The target is a YHS domain-containing (seleno)protein from an unclassified Mesorhizobium.

Target sequence: MLAAPGLARATDLINQSSDGIAIRGYDTVAYFTDAKAVKGSEEFSYTWLGATWHFASAKHRDLFASDPVKYAPQYGGYCSDAMVDGFTANANPEAWRIVEGKLYLNTSQAALLEWELNTAEEIERADFQWGVIKANLTH

Starting nanobody, numbered sequentially along the chain: QVQLAESGGGLVQPGGSLRLSCSASGGTGEIYYMGWYRQAPGKQRELVASILMTGGAITNYADSVKGRFTISRDNVEKRVYLEMNNLKPEDTAVYYCNAFVGGVKYWGQGTQVTVSS

A model of the two together, with the target as the first chain:
């Protein structure tokens, strides 16, 4: 299969690299258990929603596999701040927050801090936009 | 640093039209999208319209402006426009340009639009 210059892959439901690795290989369970951004290993992996997820341990992989929705970032792991405006943008796994038990990612610490000033309002707007984007991706 | 300059605001009667313009200068990042927000006194700012600056011209509009406002772009001049038609008093607000460049949002200083008889 040949892609023409200037054509990108259709937007993926999960923010992933060209080789299919979700969230730049970061262990998303570690945000909840360790309050840290932790790089996972290909040794501990799980396939979900068309992406390969890496974990720092078999325990974290098994936790994710038991409840992926709980441990996956909101908006497929795309930047929450850009999602407010209706667009997907790659996120920085180091720029994260958990709000009411849900994981959000941003492009930078600066974007994260700005987004935090109006979190409830920003989440409401981003939730709406994500719903629209998801509907479009299923087709 | 990216700098955004808005123009085209003013006073207009209900039913009238205005065209806002915003240009981006400075900075070294590629512009991913640009858009317009507005904020009326005592209200939260709200998205008015946004447009993708890379690839196809994908647009988003607030429901309250659909059919009346049109966002457009000039990628070469790094500029975005908002054509506002059939203006209503509830469109009165400060209109802010924004741009997403290199993973960061930038905002203009705003231009006042007042719709009143």
């Amino acid at each position: 299969m040949l892609a023409a210059p200037g054509l990108a892959r259709a937007t993926d439901l999960i923010n992933q690299s060209s080789d299919g690795i979700a969230i730049r290989g970061y262990d998303t369970v570690a945000y909840f258990t360790d309050a840290k951004a932790v790089k996972g290993s290909e040794e501990f992996s799980y396939t979900w929603l068309g992406a390969t997820w890496h974990f720092a341990s078999a325990k974290h992989r098994d936790l994710f596999a038991s409840d992926p929705v709980k441990y996956a970032p909101q908006y497929g792991g795309y930047c929450s701040d850009a999602m407010v405006d209706g667009f997907t943008a790659n996120a920085n796994p180091e720029a994260w927050r958990i709000v009411e038990g849900k994981l959000y990612l941003n492009t930078s610490q600066a974007a994260l801090l700005e987004w935090e000033l109006n979190t409830a309002e920003e989440i409401e707007r981003a939730d709406f936009q994500w719903g629209v984007i998801k509907a479009n991706l299923t087709h | 640093q990216v700098q955004l300059a808005e123009s085209g605001g003013g006073l207009v009667q209900p039913g009238g039209s205005l065209r806002l313009s915003c240009s981006a200068s400075g900075g070294t990042g590629e512009i991913y999208y640009m858009g317009w927000y507005r904020q009326a006194p005592g209200k939260q700012r709200e998205l008015v319209a946004s447009i993708l600056m890379t690839g196809g011209a994908i647009t988003n509009y607030a429901d309250s402006v659909k059919g009346r406002f049109t966002i457009s772009r000039d990628n070469v001049e790094k500029r975005v426009y908002l054509e506002m038609n059939n203006l209503k008093p509830e469109d009165t607000a400060v209109y802010y340009c924004n741009a997403f460049v290199g993973g960061v949002k930038y905002w203009g200083q705003g231009t006042q639009v007042t719709v009143s008889s």

Nothing here is measured: the structures and the effects on binding all come from a prediction model.

## Mutant 1: position 33

We change the nanobody's tyrosine 33 to arginine. This CDR1 tyrosine lies against target Ala82, Asp85 and Phe87 and hydrogen-bonds to Asp85. Predicted binding falls steeply from that of the starting design, our template. The model cannot place the mutant with confidence, which suggests that a positive charge near Asp85 is no substitute for the ring.

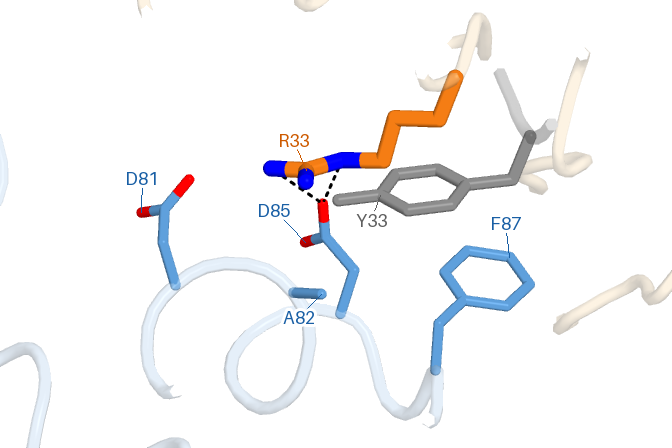
Tyrosine 33 to arginine, with the old side chain gray, the new one orange, and target Asp81, Ala82, Asp85 and Phe87 blue. Throughout, dashed lines are the polar contacts of just the one model drawn; the text counts only contacts that most of the models share.

## Mutant 2: positions 33, 50 and 52

Here we change tyrosine 33 to lysine, serine 50 to alanine and leucine 52 to glycine. All three original residues touch target Phe87, and Ser50, in CDR2, hydrogen-bonds to the backbone of target Asp85. Predicted affinity worsens greatly. No reliable complex emerges; stripping so much from around Phe87 is a plausible cause, though the changes cannot be separated.

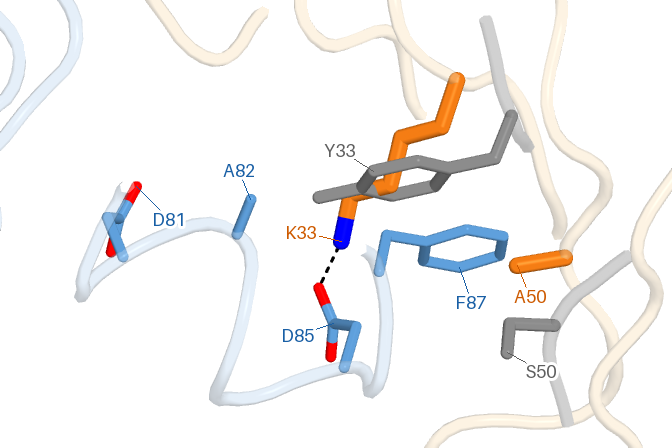
Tyrosine 33 to lysine and serine 50 to alanine, with target Asp81, Ala82, Asp85 and Phe87.

## Mutant 3: position 50

Serine 50 to arginine replaces a small residue touching target Asp85 and Phe87. Judged against the template, the predicted effect is a large reduction in binding. The docking becomes uncertain, perhaps because arginine needs more room than this spot offers.

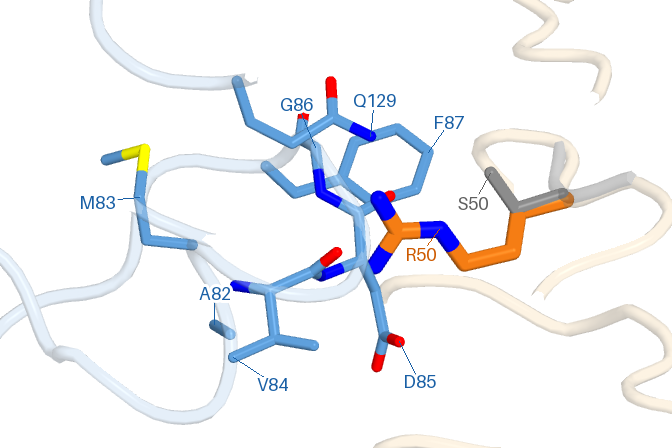
Serine 50 to arginine, overlaid on the template's pose, with target Val84, Asp85, Gly86 and Phe87.

## Mutant 4: position 32

Next comes tyrosine 32 to arginine in CDR1. The tyrosine rests on target Thr88 and Ala89 and hydrogen-bonds to the Thr88 backbone. We'd expect binding far weaker than the template's. The model finds no convincing arrangement, and this uncharged stretch of loop may suit a flat ring better than a flexible, charged chain.

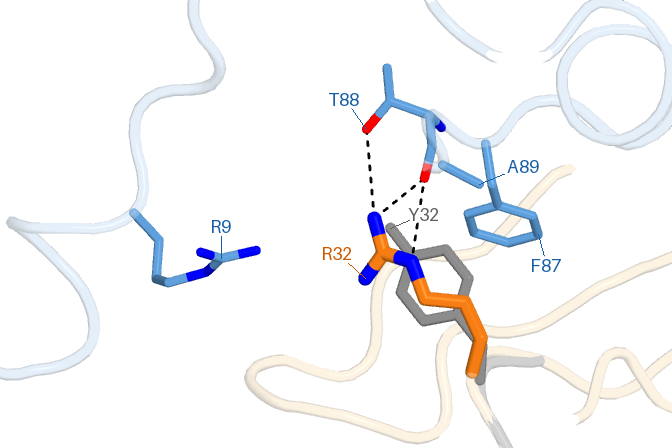
Tyrosine 32 to arginine, with target Arg9, Phe87, Thr88 and Ala89.

## Mutant 5: positions 51, 54 and 56

In CDR2 we change isoleucine 51 to leucine, threonine 54 to valine and glycine 56 to proline. Ile51 only grazes target Phe87, and the other two have no consistent partner. The mutant is predicted to bind better, and it becomes the template.

Leu51 still grazes Phe87, Val54 finds no partner, and Pro56 brushes target Leu7. These contacts hardly explain the gain. Proline might stiffen the loop, but no single change can take the credit.

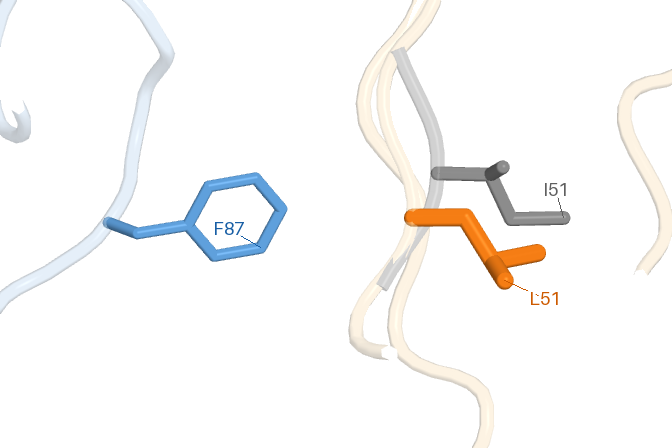
Isoleucine 51 to leucine, with target Phe87.

## Mutant 6: position 32

Tyrosine 32 to threonine puts a short side chain where the ring meets target Thr88 and Ala89. Computed binding moves sharply downward. Thr32 makes no lasting contact: it keeps a hydroxyl, but probably lacks the reach to use it.

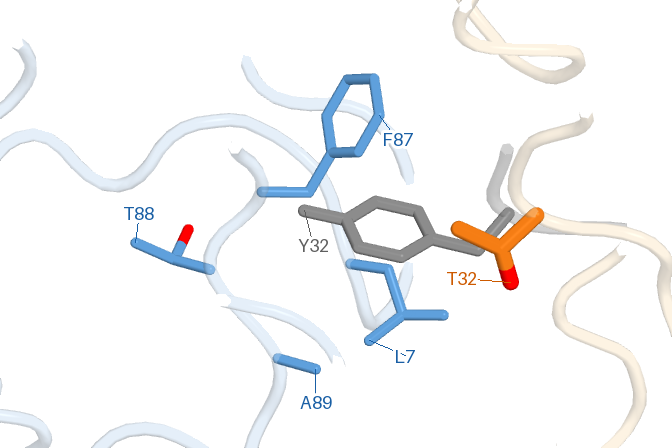
Tyrosine 32 to threonine, with target Leu7, Phe87, Thr88 and Ala89.

## Mutant 7: position 32

Tyrosine 32 to glutamate swaps the same partner of target Thr88 and Ala89 for an acid. Modelled affinity is much worse. Glu32 lies against target Gly6 and Leu7 instead. With basic, neutral and acidic replacements all faring badly, the missing tyrosine ring is the likely common cause.

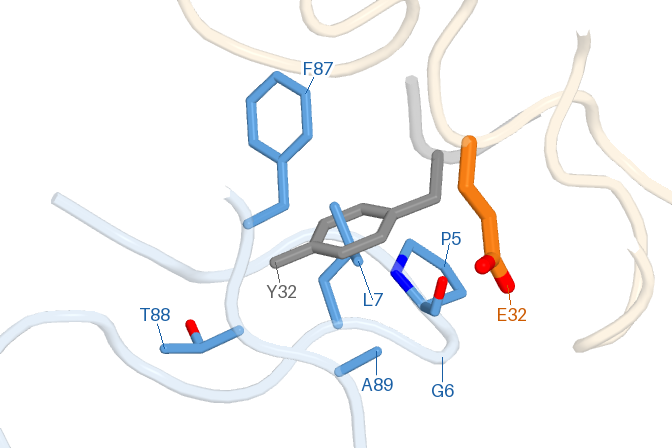
Tyrosine 32 to glutamate, with target Gly6, Leu7, Thr88 and Ala89.

## Mutant 8: positions 50, 100 and 103

We combine serine 50 to isoleucine, beside target Asp85 and Phe87, with phenylalanine 100 to asparagine and glycine 103 to asparagine. In CDR3, Phe100 covers target Ala82, Ala89 and Thr107, while the Gly103 backbone hydrogen-bonds to that threonine. The predicted effect on binding is a large reduction.

The complex is too uncertain to read. Crowding at 50, lost hydrophobic surface at 100 or backbone strain at 103 could each contribute.

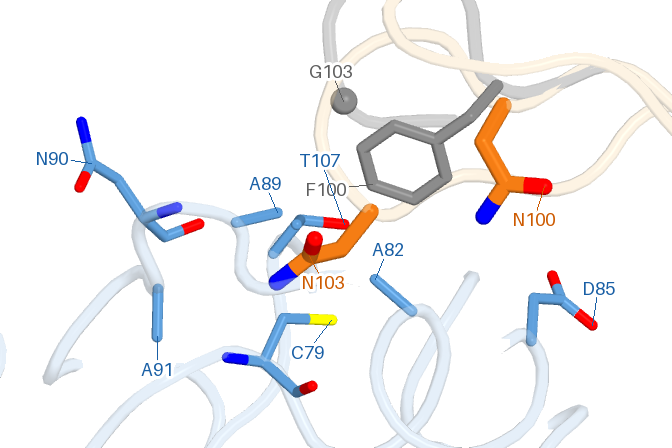
Glycine 103 to asparagine and phenylalanine 100 to asparagine, overlaid on the template's pose, with target Ala82, Ala89 and Thr107.

## Mutant 9: position 100

Phenylalanine 100 to threonine changes only the residue covering target Ala82, Ala89 and Thr107. We'd expect much weaker binding than the template's. No dependable binding mode appears. Those small target side chains presumably leave a space that phenylalanine fills and threonine cannot.

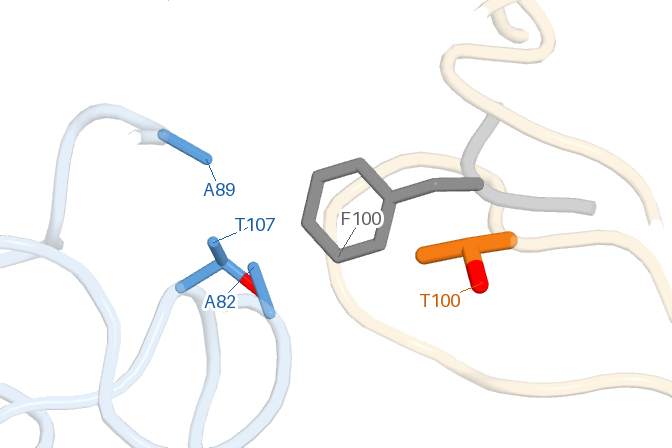
Phenylalanine 100 to threonine, with target Ala82, Ala89 and Thr107.

## Mutant 10: positions 51, 52 and 103

The changes are leucine 51 to isoleucine, leucine 52 to tyrosine and glycine 103 to lysine. Leu51 skims target Phe87, Leu52 sits against it, and Gly103 makes the backbone bond to target Thr107. This mutant binds far worse in the prediction.

Its placement is unresolved. Since the starting design docks with Ile51, the added bulk at 52 or the lysine at 103 is the likelier cause.

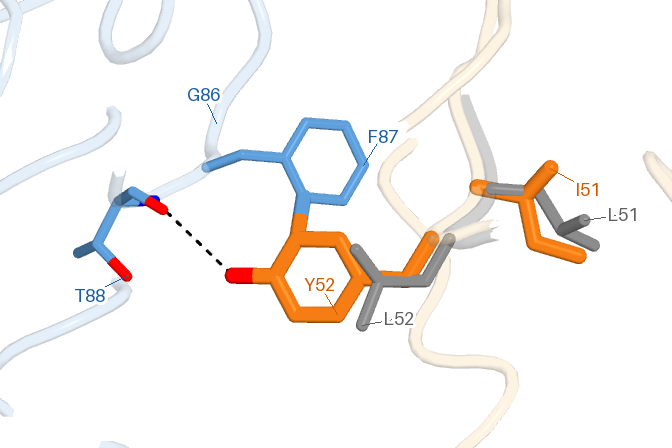
Leucine 52 to tyrosine and leucine 51 to isoleucine, with target Gly86, Phe87 and Thr88.

## Mutant 11: position 33

Tyrosine 33 to alanine shortens the side chain that meets target Ala82, Asp85 and Phe87. Predicted binding drops a long way, and the model settles on no clear complex. Alanine adds neither charge nor bulk, so losing the tyrosine's packing and hydrogen bond seems sufficient, and could explain the arginine result too.

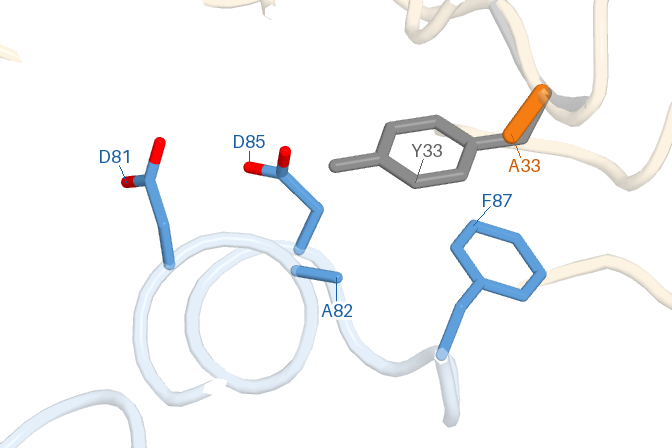
Tyrosine 33 to alanine, overlaid on the template's pose, with target Asp81, Ala82, Asp85 and Phe87.

## Mutant 12: position 50

Serine 50 to glycine removes the side chain that touches target Phe87 and bonds to the backbone of target Asp85. Predicted affinity improves, and Gly50 joins Leu51, Val54 and Pro56 in the template.

Gly50 scarcely reaches Phe87, but the nanobody's framework residue Asn60 now hydrogen-bonds to the Asp85 backbone. Removing the serine may let the surfaces settle so that Asn60 takes over its role.

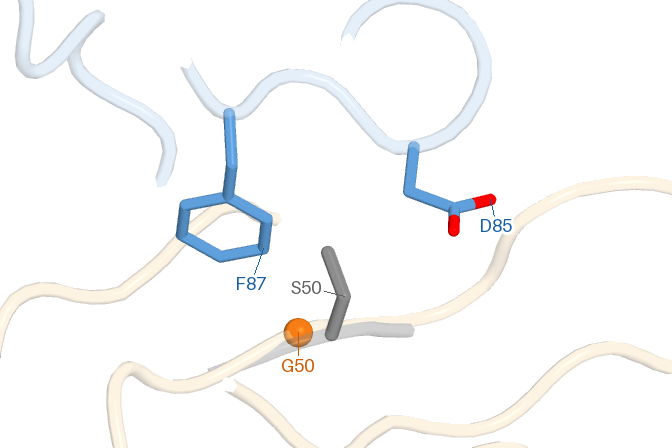
Serine 50 to glycine, with target Asp85 and Phe87.

## Mutant 13: positions 50, 51 and 100

We change glycine 50 to phenylalanine, leucine 51 to phenylalanine and phenylalanine 100 to leucine. The first two positions lightly touch target Phe87, and the third covers target Ala82, Ala89 and Thr107. Against the template, the computed effect is a large loss of binding.

There is no trustworthy structure to inspect. A ring may crowd position 50, and leucine may underfill position 100, but none of the three changes is tested alone.

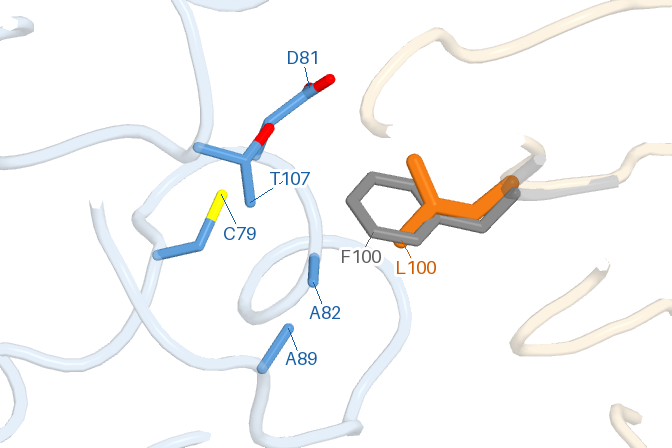
Phenylalanine 100 to leucine, overlaid on the template's pose, with target Ala82, Ala89 and Thr107.

## Mutant 14: position 59

Threonine 59 to serine alters a CDR2 residue with no persistent target contact. We'd expect binding on par with the template's, and Thr59 stays. Serine finds no partner either, so the methyl group seems to matter little.

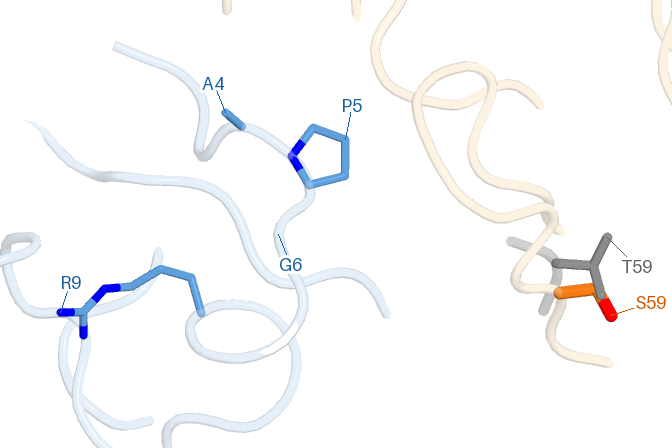
Threonine 59 to serine, with target Ala4, Pro5, Gly6 and Arg9.

## Mutant 15: positions 29, 51 and 54

We change glycine 29 to serine in CDR1, along with leucine 51 to isoleucine and valine 54 to threonine. Of these, only Leu51 has a target contact, a faint one with Phe87. The mutant is predicted to bind worse, and the template stands.

The contacts at these positions are unchanged and do not explain the loss. Two changes restore starting residues, hinting that Leu51 or Val54 helps, but Ser29 could equally be responsible.

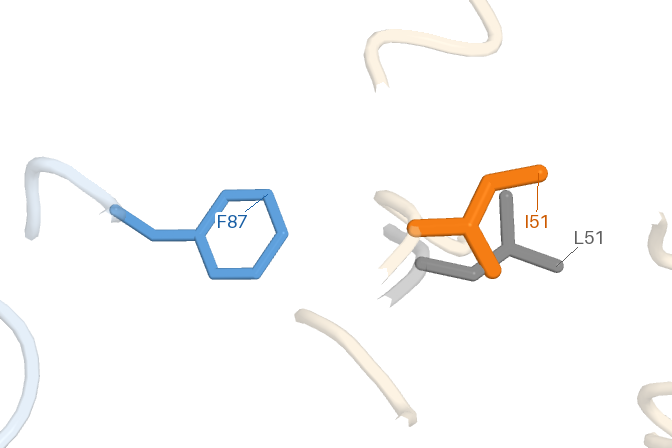
Leucine 51 to isoleucine, with target Phe87.

## What the target wants

The best design carries serine 50 to glycine, isoleucine 51 to leucine, threonine 54 to valine and glycine 56 to proline. It is predicted to bind far better than the starting nanobody, with moderate confidence in the modelled interface.

Final sequence: QVQLAESGGGLVQPGGSLRLSCSASGGTGEIYYMGWYRQAPGKQRELVAGLLMVGPAITNYADSVKGRFTISRDNVEKRVYLEMNNLKPEDTAVYYCNAFVGGVKYWGQGTQVTVSS

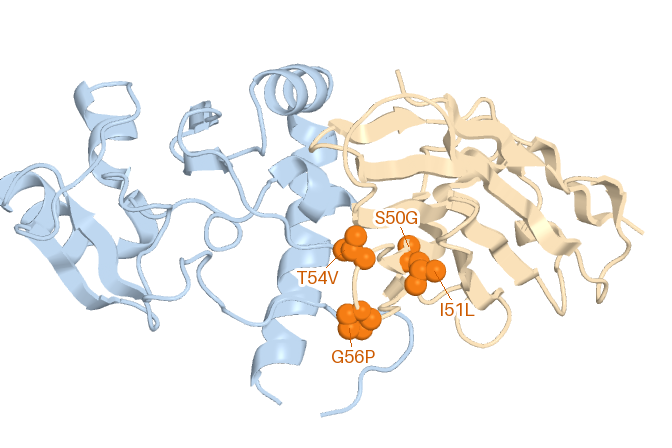
The final complex, with the target pale blue, the nanobody pale orange and the side chains that differ from the start as orange spheres.

The predictions favor a binder that covers the target's helix and loop from Asp81 to Ala89 with aromatic rings. That means Tyr32 on target Thr88 and Ala89, Tyr33 on target Ala82, Asp85 and Phe87, and Phe100 on target Ala82, Ala89 and Thr107. They also favor very little bulk at binder position 50, where glycine does best and Asn60 supplies the bond to the target backbone. Leu51, Val54 and Pro56 are favored as a set, despite making little contact.

The nanobody's Leu52 against target Phe87 and its Gly103 against target Thr107 look worth keeping, though both are changed only in combination. Its Tyr37 hydrogen-bonds to target Asp85, its Lys105 forms salt bridges with target Asp81 and Asp85, and its Arg45 backbone bonds to target Arg125, but their importance is untested.

The predictions argue against trading the three rings for small or charged residues, and against filling position 50. Although the target offers two aspartates here, placing arginine beside them at binder position 33 or 50 greatly weakens predicted binding.